A histidine lies among leucines, methionines and a phenylalanine on the largely helical surface of a Fis family transcriptional regulator from Paraburkholderia caballeronis, offering a hydrogen bond in otherwise oily surroundings. The binder facing it is a nanobody, numbered sequentially rather than by an antibody scheme. All structures and outcomes here are predicted by computation, and none is measured.

Target: MSRKTRERRPGPARPPRTQGKSLLLPMAQSLAMQVSIDNHLTLEVLRRGAAESFHLASLRQATYFAMLLNAAGYGDARPGLFRETDDAITRCHASSEQTGIWRIDDDAFDLLCEVLTLHDRQLATVPMYGLMDATRKLQKAAQK

Starting nanobody: EVQLVESGGGLVQAGGSLRLSCVASGINLGLTLLAWYRQPPGNERDWVATINVYGTLYADSVKGRFTVSRDNAKNTLYLQMNSLEPEDTATYYCWDLINNIWGQGTLVTVSS

Co-folded model of the target and the binder:
């Protein structure tokens, strides 16, 4: 059985939880691959200037998740990587709003490649409880 | 531009079930952090559930009764609400936490 983090003494007739993987295991490899493909395609669309604003926003989400996972001990990011990447995203966002063309520059591309490479390794190794904890932290930050 | 539109609210008796929908446009639902919030009459908004590609989280008050799911082909987020109680009466909102976009809400009234 998965780690018990949740199932309280329920009221009558609660629906059963979907049979899931253990919270101690990483996400399914096929799902990790899909997330990686989606992130790298998003990066390429932004490089080509064929993107929308939400493409850049989704890479910011990936950057924040990678940062939170790294801070929790999953990863070996160099100092400043996430701050530099977030600064680059902010710059590209401002530029894209002025031009109406959503794209990133070469410096942002290189930083995001570095982040996504780290994140791919995280997705392969981080247990589900670590991903859930990072999600909870991000959700709490957004509530403020 | 990102837009979120909730639907499926209505009047339901205690113990009943209801499914809410949140249709997203201008965003890939699988690439963002989405949440359900609710605002009971005369009260502040309360968190209900959060979903992204990595998994789901639920508030303690709804665990085992509410289920979040998504249909990527329809770009739609669902909230299945079972075993409803009068305390679940609220306007339910979906929220894109990354883009800070809220829907307009759908009212759920649970009668005794």
């Amino acid at each position: 059985m998965s780690r018990k983090t949740r199932e309280r003494r329920p009221g009558p007739a609660r629906p059963p939880r979907t049979q899931g993987k253990s919270l101690l295991l990483p996400m399914a490899q096929s799902l990790a691959m899909q997330v990686s493909i989606d992130n790298h395609l998003t990066l390429e669309v932004l490089r080509r200037g064929a993107a929308e604003s939400f493409h850049l926003a989704s890479l910011r989400q990936a950057t924040y998740f990678a940062m939170l996972l790294n801070a929790a001990g999953y990863g070996d990011a160099r100092p400043g990587l996430f701050r530099e990447t977030d600064d680059a995203i902010t710059r590209c966002h401002a530029s894209s709003e002025q031009t109406g063309i959503w794209r990133i520059d070469d410096d942002a591309f290189d930083l995001l490649c570095e982040v996504l490479t780290l994140h791919d390794r995280q997705l392969a190794t981080v247990p589900m409880y670590g991903l859930m904890d990072a999600t909870r932290k991000l959700q709490k930050a957004a509530q403020k | 531009e990102v837009q979120l539109v909730e639907s499926g609210g209505g009047l339901v008796q205690a113990g009943g079930s209801l499914r809410l929908s949140c249709v997203a446009s201008g965003i890939n639902l699988g690439l963002t952090l989405l949440a359900w919030y609710r605002q009971p009459p005369g009260n502040e908004r309360d968190w209900v559930a959060t979903i992204n590609v990595y998994g789901t989280l639920y508030a303690d008050s709804v665990k085992g009764r509410f289920t979040v799911s998504r249909d990527n082909a329809k770009n739609t987020l669902y909230l299945q609400m079972n075993s409803l109680e009068p305390e679940d009466t609220a306007t339910y909102y979906c929220w894109d936490l990354i883009n800070n976009i809220w829907g307009q809400g759908t009212l759920v009234t649970v009668s005794s």

The nanobody's CDR2 loop meets the patch around the target's His119, while CDR1 and CDR3 flank the target's Gln61. Each design is made from the best so far, the incumbent, and compared with it.

The first design combines Leu31→Tyr in CDR1 with Ile98→Thr in CDR3. The leucine rests on the target's Ser58 and bonds through its backbone to Gln61, while the isoleucine lies against Ala57 and Gln61. The pair is expected to help and becomes the incumbent. Tyr31 now hydrogen-bonds to the target's Gln34 and Asp38, and Thr98 keeps the isoleucine's contacts while adding a bond to Gln61. Hydroxyl groups plausibly suit this polar surface, though the credit cannot be divided.

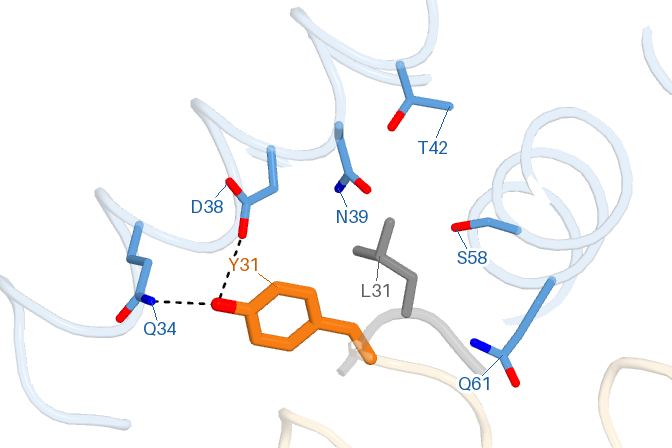
Leu31→Tyr near the target's Gln34, Asp38 and Gln61, with the old side chain gray, the new one orange and target residues blue. Throughout, dashed lines are the polar contacts of just the one model drawn; the discussion ignores those that don't recur across predictions.

Tyr54→Lys comes with Thr98→Phe. The binder's Tyr54, in CDR2, nestles among the target's Met27, Phe65, Leu123 and Leu131 and hydrogen-bonds to His119; Thr98 bonds to Gln61. Together the mutations are expected to hurt badly. No reliable pose emerges. Burying a charge in an oily pocket is a likely cost, but the bulky phenylalanine may contribute.

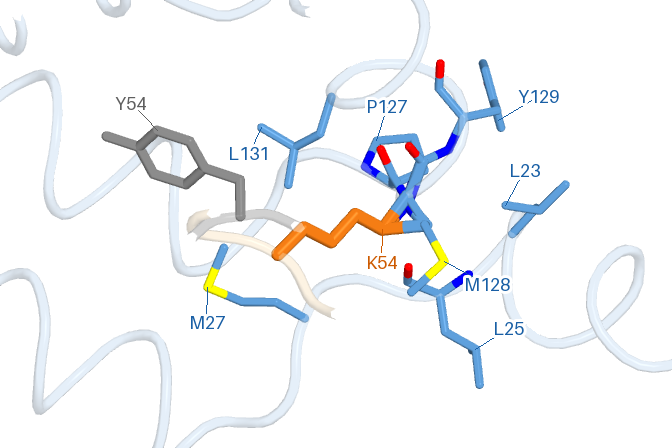
Tyr54→Lys with the target's Leu23, Met27, Met128 and Leu131.

Thr50→Gln lengthens a CDR2 residue that hydrogen-bonds to the target's Gln139. This alone is expected to hurt severely, leaving the nanobody's placement uncertain. Glutamine can also form hydrogen bonds, so the trouble may be its reach in a space suited to a short side chain.

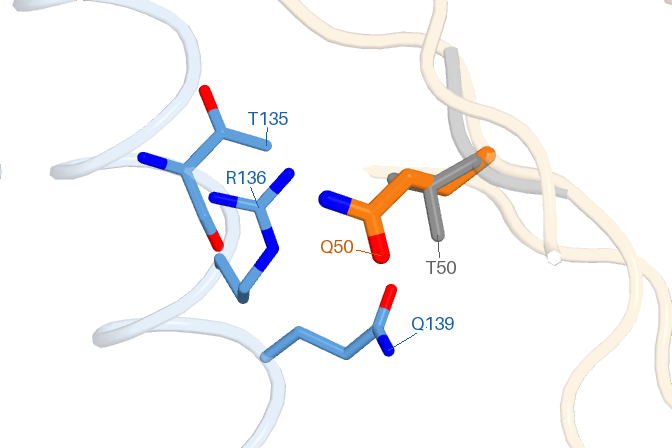
Thr50→Gln, overlaid on the earlier pose, beside the target's Thr135, Arg136 and Gln139.

In CDR3, Leu97→Pro replaces a side chain lying against the target's Gln139 and Ala142. The mutation is expected to hurt. There is no dependable pose to inspect, but proline's shorter reach and constrained backbone could both disturb the loop's fit.

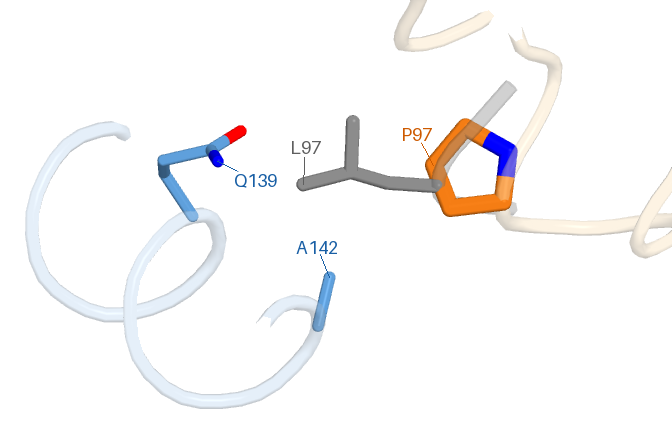
Leu97→Pro beside the target's Gln139 and Ala142.

Tyr31→Leu and Tyr54→Met remove the hydroxyls that bond to the target's Gln34 and Asp38 and to His119, respectively. The combination is expected to hurt greatly, and the complex cannot be modelled with confidence. Leucine at 31 was compatible with the starting pose, so suspicion falls on methionine, which is hydrophobic but lacks tyrosine's ring and hydroxyl.

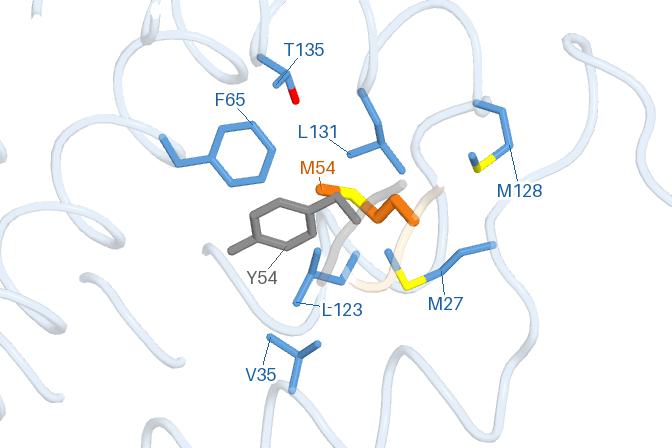
Tyr54→Met among the target's Met27, Phe65, Leu123 and Leu131.

Leu57→Trp enlarges a CDR2 residue that touches the target's Met132, Thr135 and Arg136. It is expected to help a great deal, and this design takes over as incumbent. The indole covers the target's Met128, Leu131, Met132 and Thr135, probably burying more hydrophobic surface than leucine can. The pose also shifts: the binder's Tyr31 leaves Asp38 for the target's Phe54, His55 and Ser58, while its Leu33 and Trp47 lose contact with Leu138 and Gln139, respectively. The benefit may therefore be partly indirect.

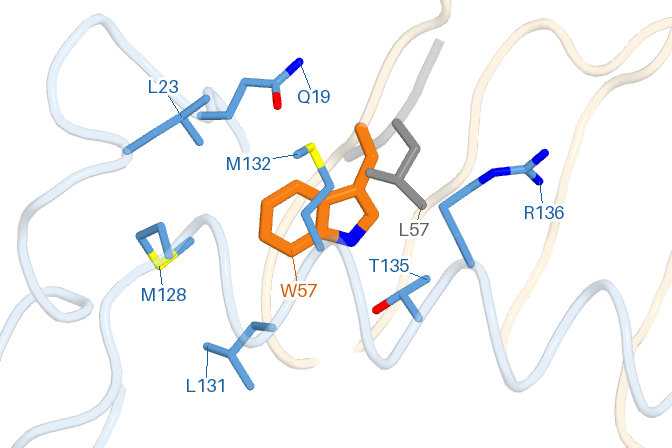
Leu57→Trp with the target's Met128, Leu131, Met132 and Thr135.

Two CDR2 mutations follow, Val53→Pro and Tyr58→Phe. The valine grazes the target's Leu31 and Val35, and the tyrosine just brushes Gln19. The pair is expected to hurt. Pro53 remains loosely engaged, and Phe58 finds no stable partner. Farther off, the binder's Leu97 trades Gln61 for Gln139 and Ala142, Asn100 loses its bond to the Ala142 backbone, and Trp102 leaves Gln143. These losses may explain the decline, though either mutation could cause them.

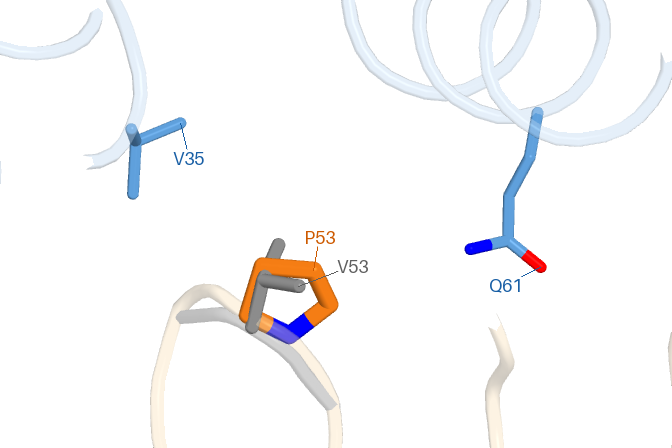
Val53→Pro near the target's Val35 and Gln61.

Asn28→Thr alters a CDR1 residue resting on the target's Phe54. It is expected to make little difference, so the incumbent stays. Threonine keeps the contact, and the binder's Leu97 gains one with Ala142. Either small polar side chain seems adequate here.

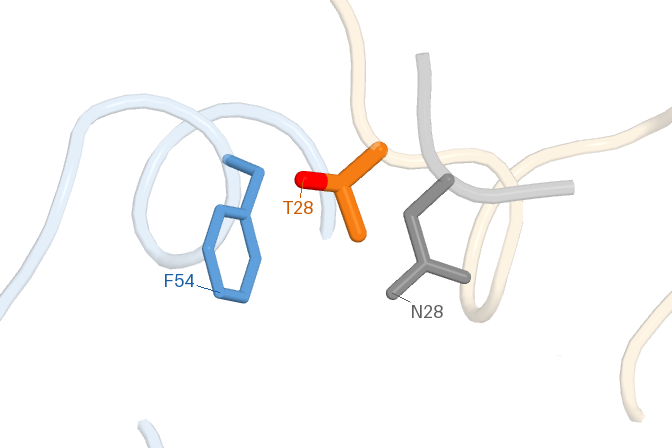
Asn28→Thr against the target's Phe54.

Leu33→Tyr, at a CDR1 position touching the target's Gln139, accompanies Tyr54→Thr in the His119 pocket. The expectation is that they hurt considerably. No convincing pose is found. Threonine retains a hydroxyl but is probably too short to fill the pocket or reach the histidine, and the larger residue at 33 may add crowding.

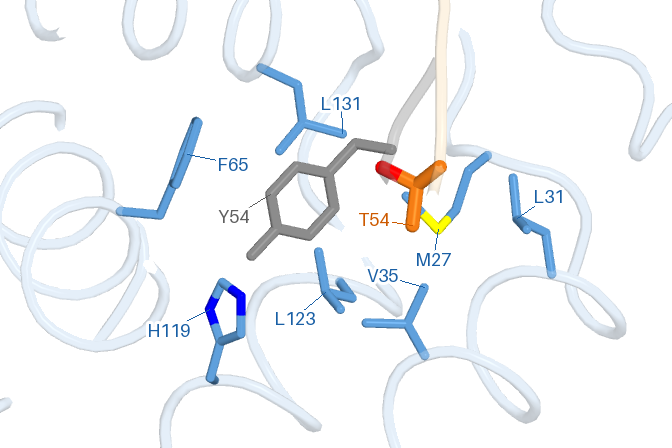
Tyr54→Thr, overlaid on the earlier pose, among the target's Phe65, His119, Leu123 and Leu131.

Tyr58→Trp puts a larger ring where the binder only skims the target's Gln19. The change is expected neither to help nor to hurt, and is not kept. Tryptophan does settle against Gln19, but covering a polar residue at the margin apparently earns little.

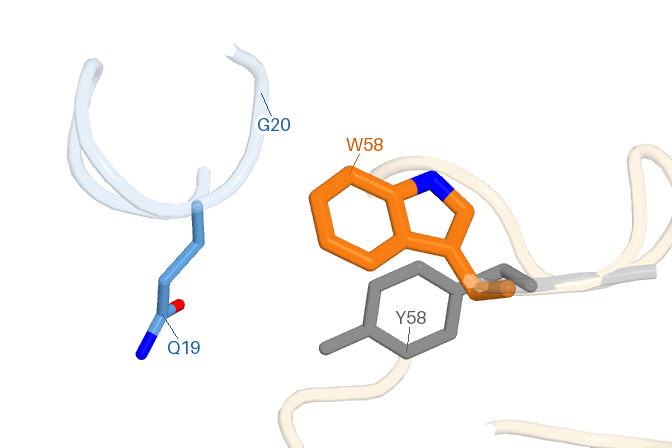
Tyr58→Trp beside the target's Gln19 and Gly20.

Thr98→Ala removes the hydroxyl that bonds to the target's Gln61. The expected effect is negligible, and the incumbent keeps its threonine. Alanine makes only glancing contact with Ala57 and Gln61, but the binder's Thr32 now bonds to Gln61, perhaps compensating.

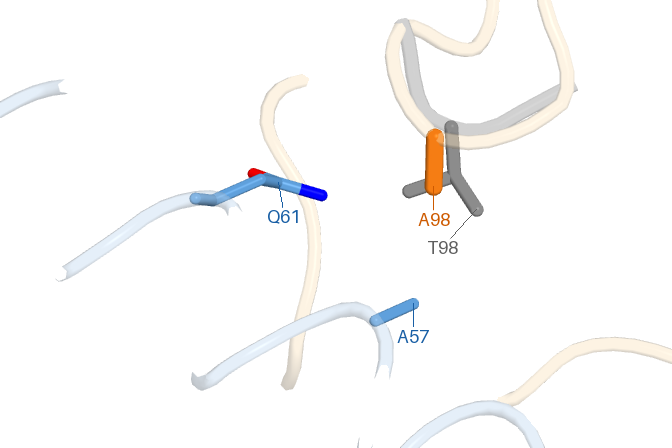
Thr98→Ala near the target's Ala57 and Gln61.

Tyr31→Phe changes the ring lying on the target's Phe54, His55 and Ser58, while Tyr54→Thr shortens the binder's partner for His119. This design is expected to hurt heavily. Again no trustworthy pose forms. The mutation at 31 is conservative, so the vacated pocket is the likelier cause.

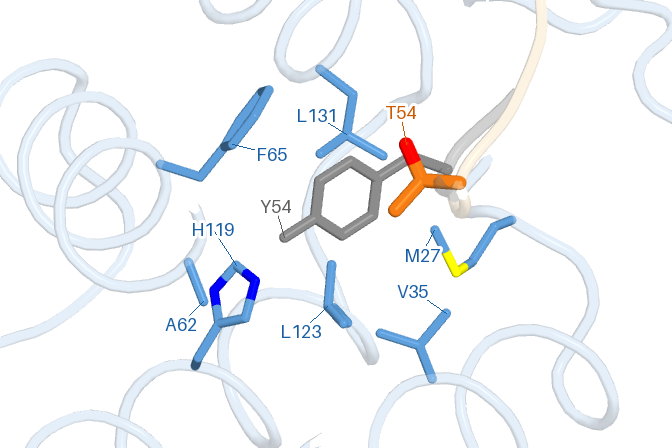
Tyr54→Thr, overlaid on the earlier pose, with the target's Met27, Phe65, His119 and Leu131.

Gly55→Tyr adds a side chain at a CDR2 position with no lasting target contact. On its own it is expected to hurt sharply, and the docking becomes uncertain. Lost contacts cannot explain this; glycine may permit a backbone turn, or a close approach, that tyrosine prevents.

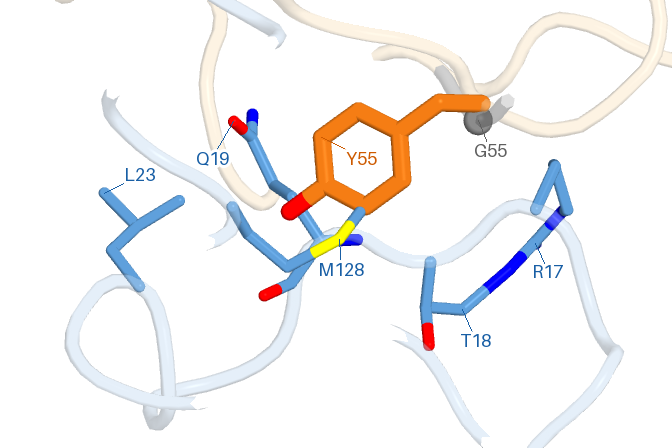
Gly55→Tyr, overlaid on the earlier pose, near the target's Gln19, Leu23 and Met128.

Leu34→Met in CDR1 is paired with Leu97→Tyr in CDR3. The former leucine has no consistent target contact, and the latter now rests on the target's Gln61. These mutations are expected to help, and both pass into a new incumbent. Tyr97 spans the target's Gln61, Leu138 and Ala142, while Met34 stays out of the interface. The broader ring is the more obvious explanation, although an internal effect of methionine cannot be excluded.

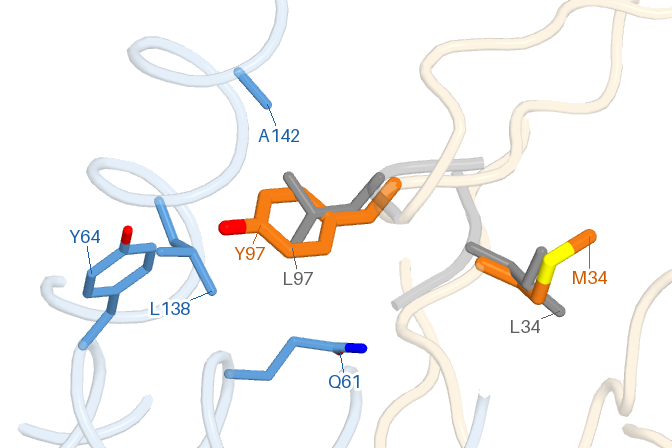
Leu97→Tyr and Leu34→Met, with the target's Gln61, Tyr64, Leu138 and Ala142.

Tyr54→Trp and Thr98→Tyr enlarge the binder residues that bond to the target's His119 and Gln61, respectively. They are expected to hurt markedly. No pose is well supported. Tryptophan may fit the pocket poorly despite being aromatic, or position 98 may lack room for a ring.

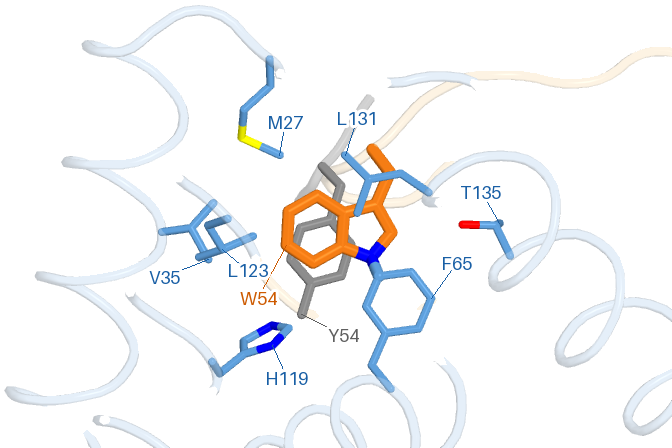
Tyr54→Trp among the target's Phe65, His119, Leu123 and Leu131.

Tyr58→Leu changes the light contact with the target's Gln19, and Asn100→Leu replaces a CDR3 residue bonded to the backbone of Ala142. The two are expected to hurt substantially, with no clear placement remaining. Leucine's side chain cannot make asparagine's hydrogen bond, which is a plausible cause, but losing the ring at 58 may also matter.

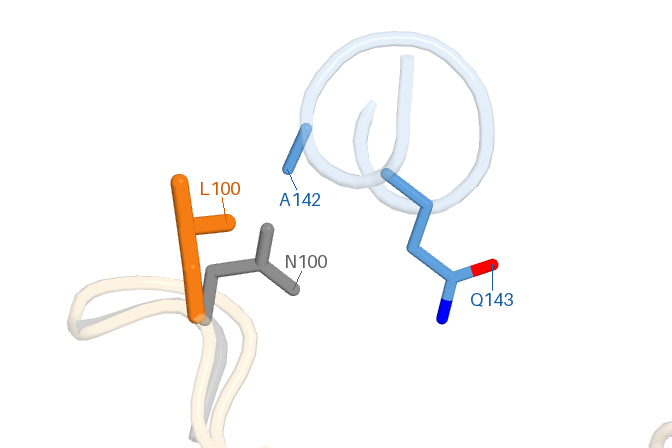
Asn100→Leu, overlaid on the earlier pose, beside the target's Ala142 and Gln143.

The best design overall carries Leu31→Tyr, Leu34→Met, Leu57→Trp, Leu97→Tyr and Ile98→Thr. It is predicted to be far better than the start, and its interface is modelled with confidence.

Final nanobody: EVQLVESGGGLVQAGGSLRLSCVASGINLGYTLMAWYRQPPGNERDWVATINVYGTWYADSVKGRFTVSRDNAKNTLYLQMNSLEPEDTATYYCWDYTNNIWGQGTLVTVSS

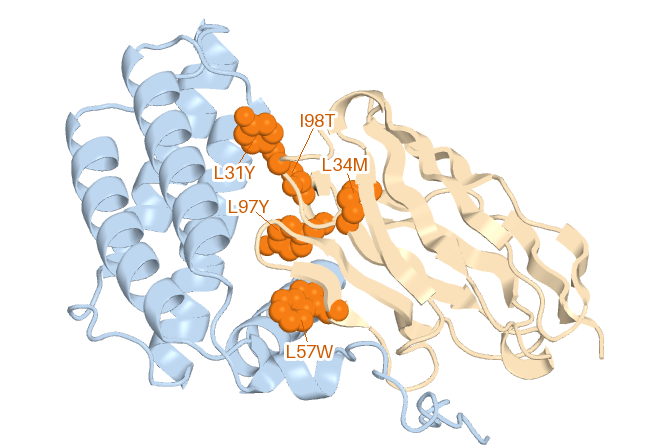
The final complex, with the target pale blue, the binder pale orange and the mutated side chains as orange spheres.

The predictions favor aromatic side chains on this target's hydrophobic patches. Tryptophan at binder position 57, over the target's Met128, Leu131 and Met132, is the clearest gain. Tyrosine at 54 fills the pocket and bonds to His119; every design replacing it fares far worse, though each carries a second mutation. Tyrosines at 31 and 97, both introduced in pairs, cover the target's Phe54 and His55, and its Leu138 and Ala142, respectively.

Around these rings, the predictions favor compact polar residues: the binder's Thr50 toward Gln139, Asn100 toward the Ala142 backbone, and threonine at 98, where alanine also serves. Position 28 accepts threonine, and 58 accepts tryptophan, without benefit. The changes to avoid are lengthening Thr50 to glutamine, replacing Gly55 with a bulky residue and putting proline at 97, with proline at 53 and rings at 98 also suspect.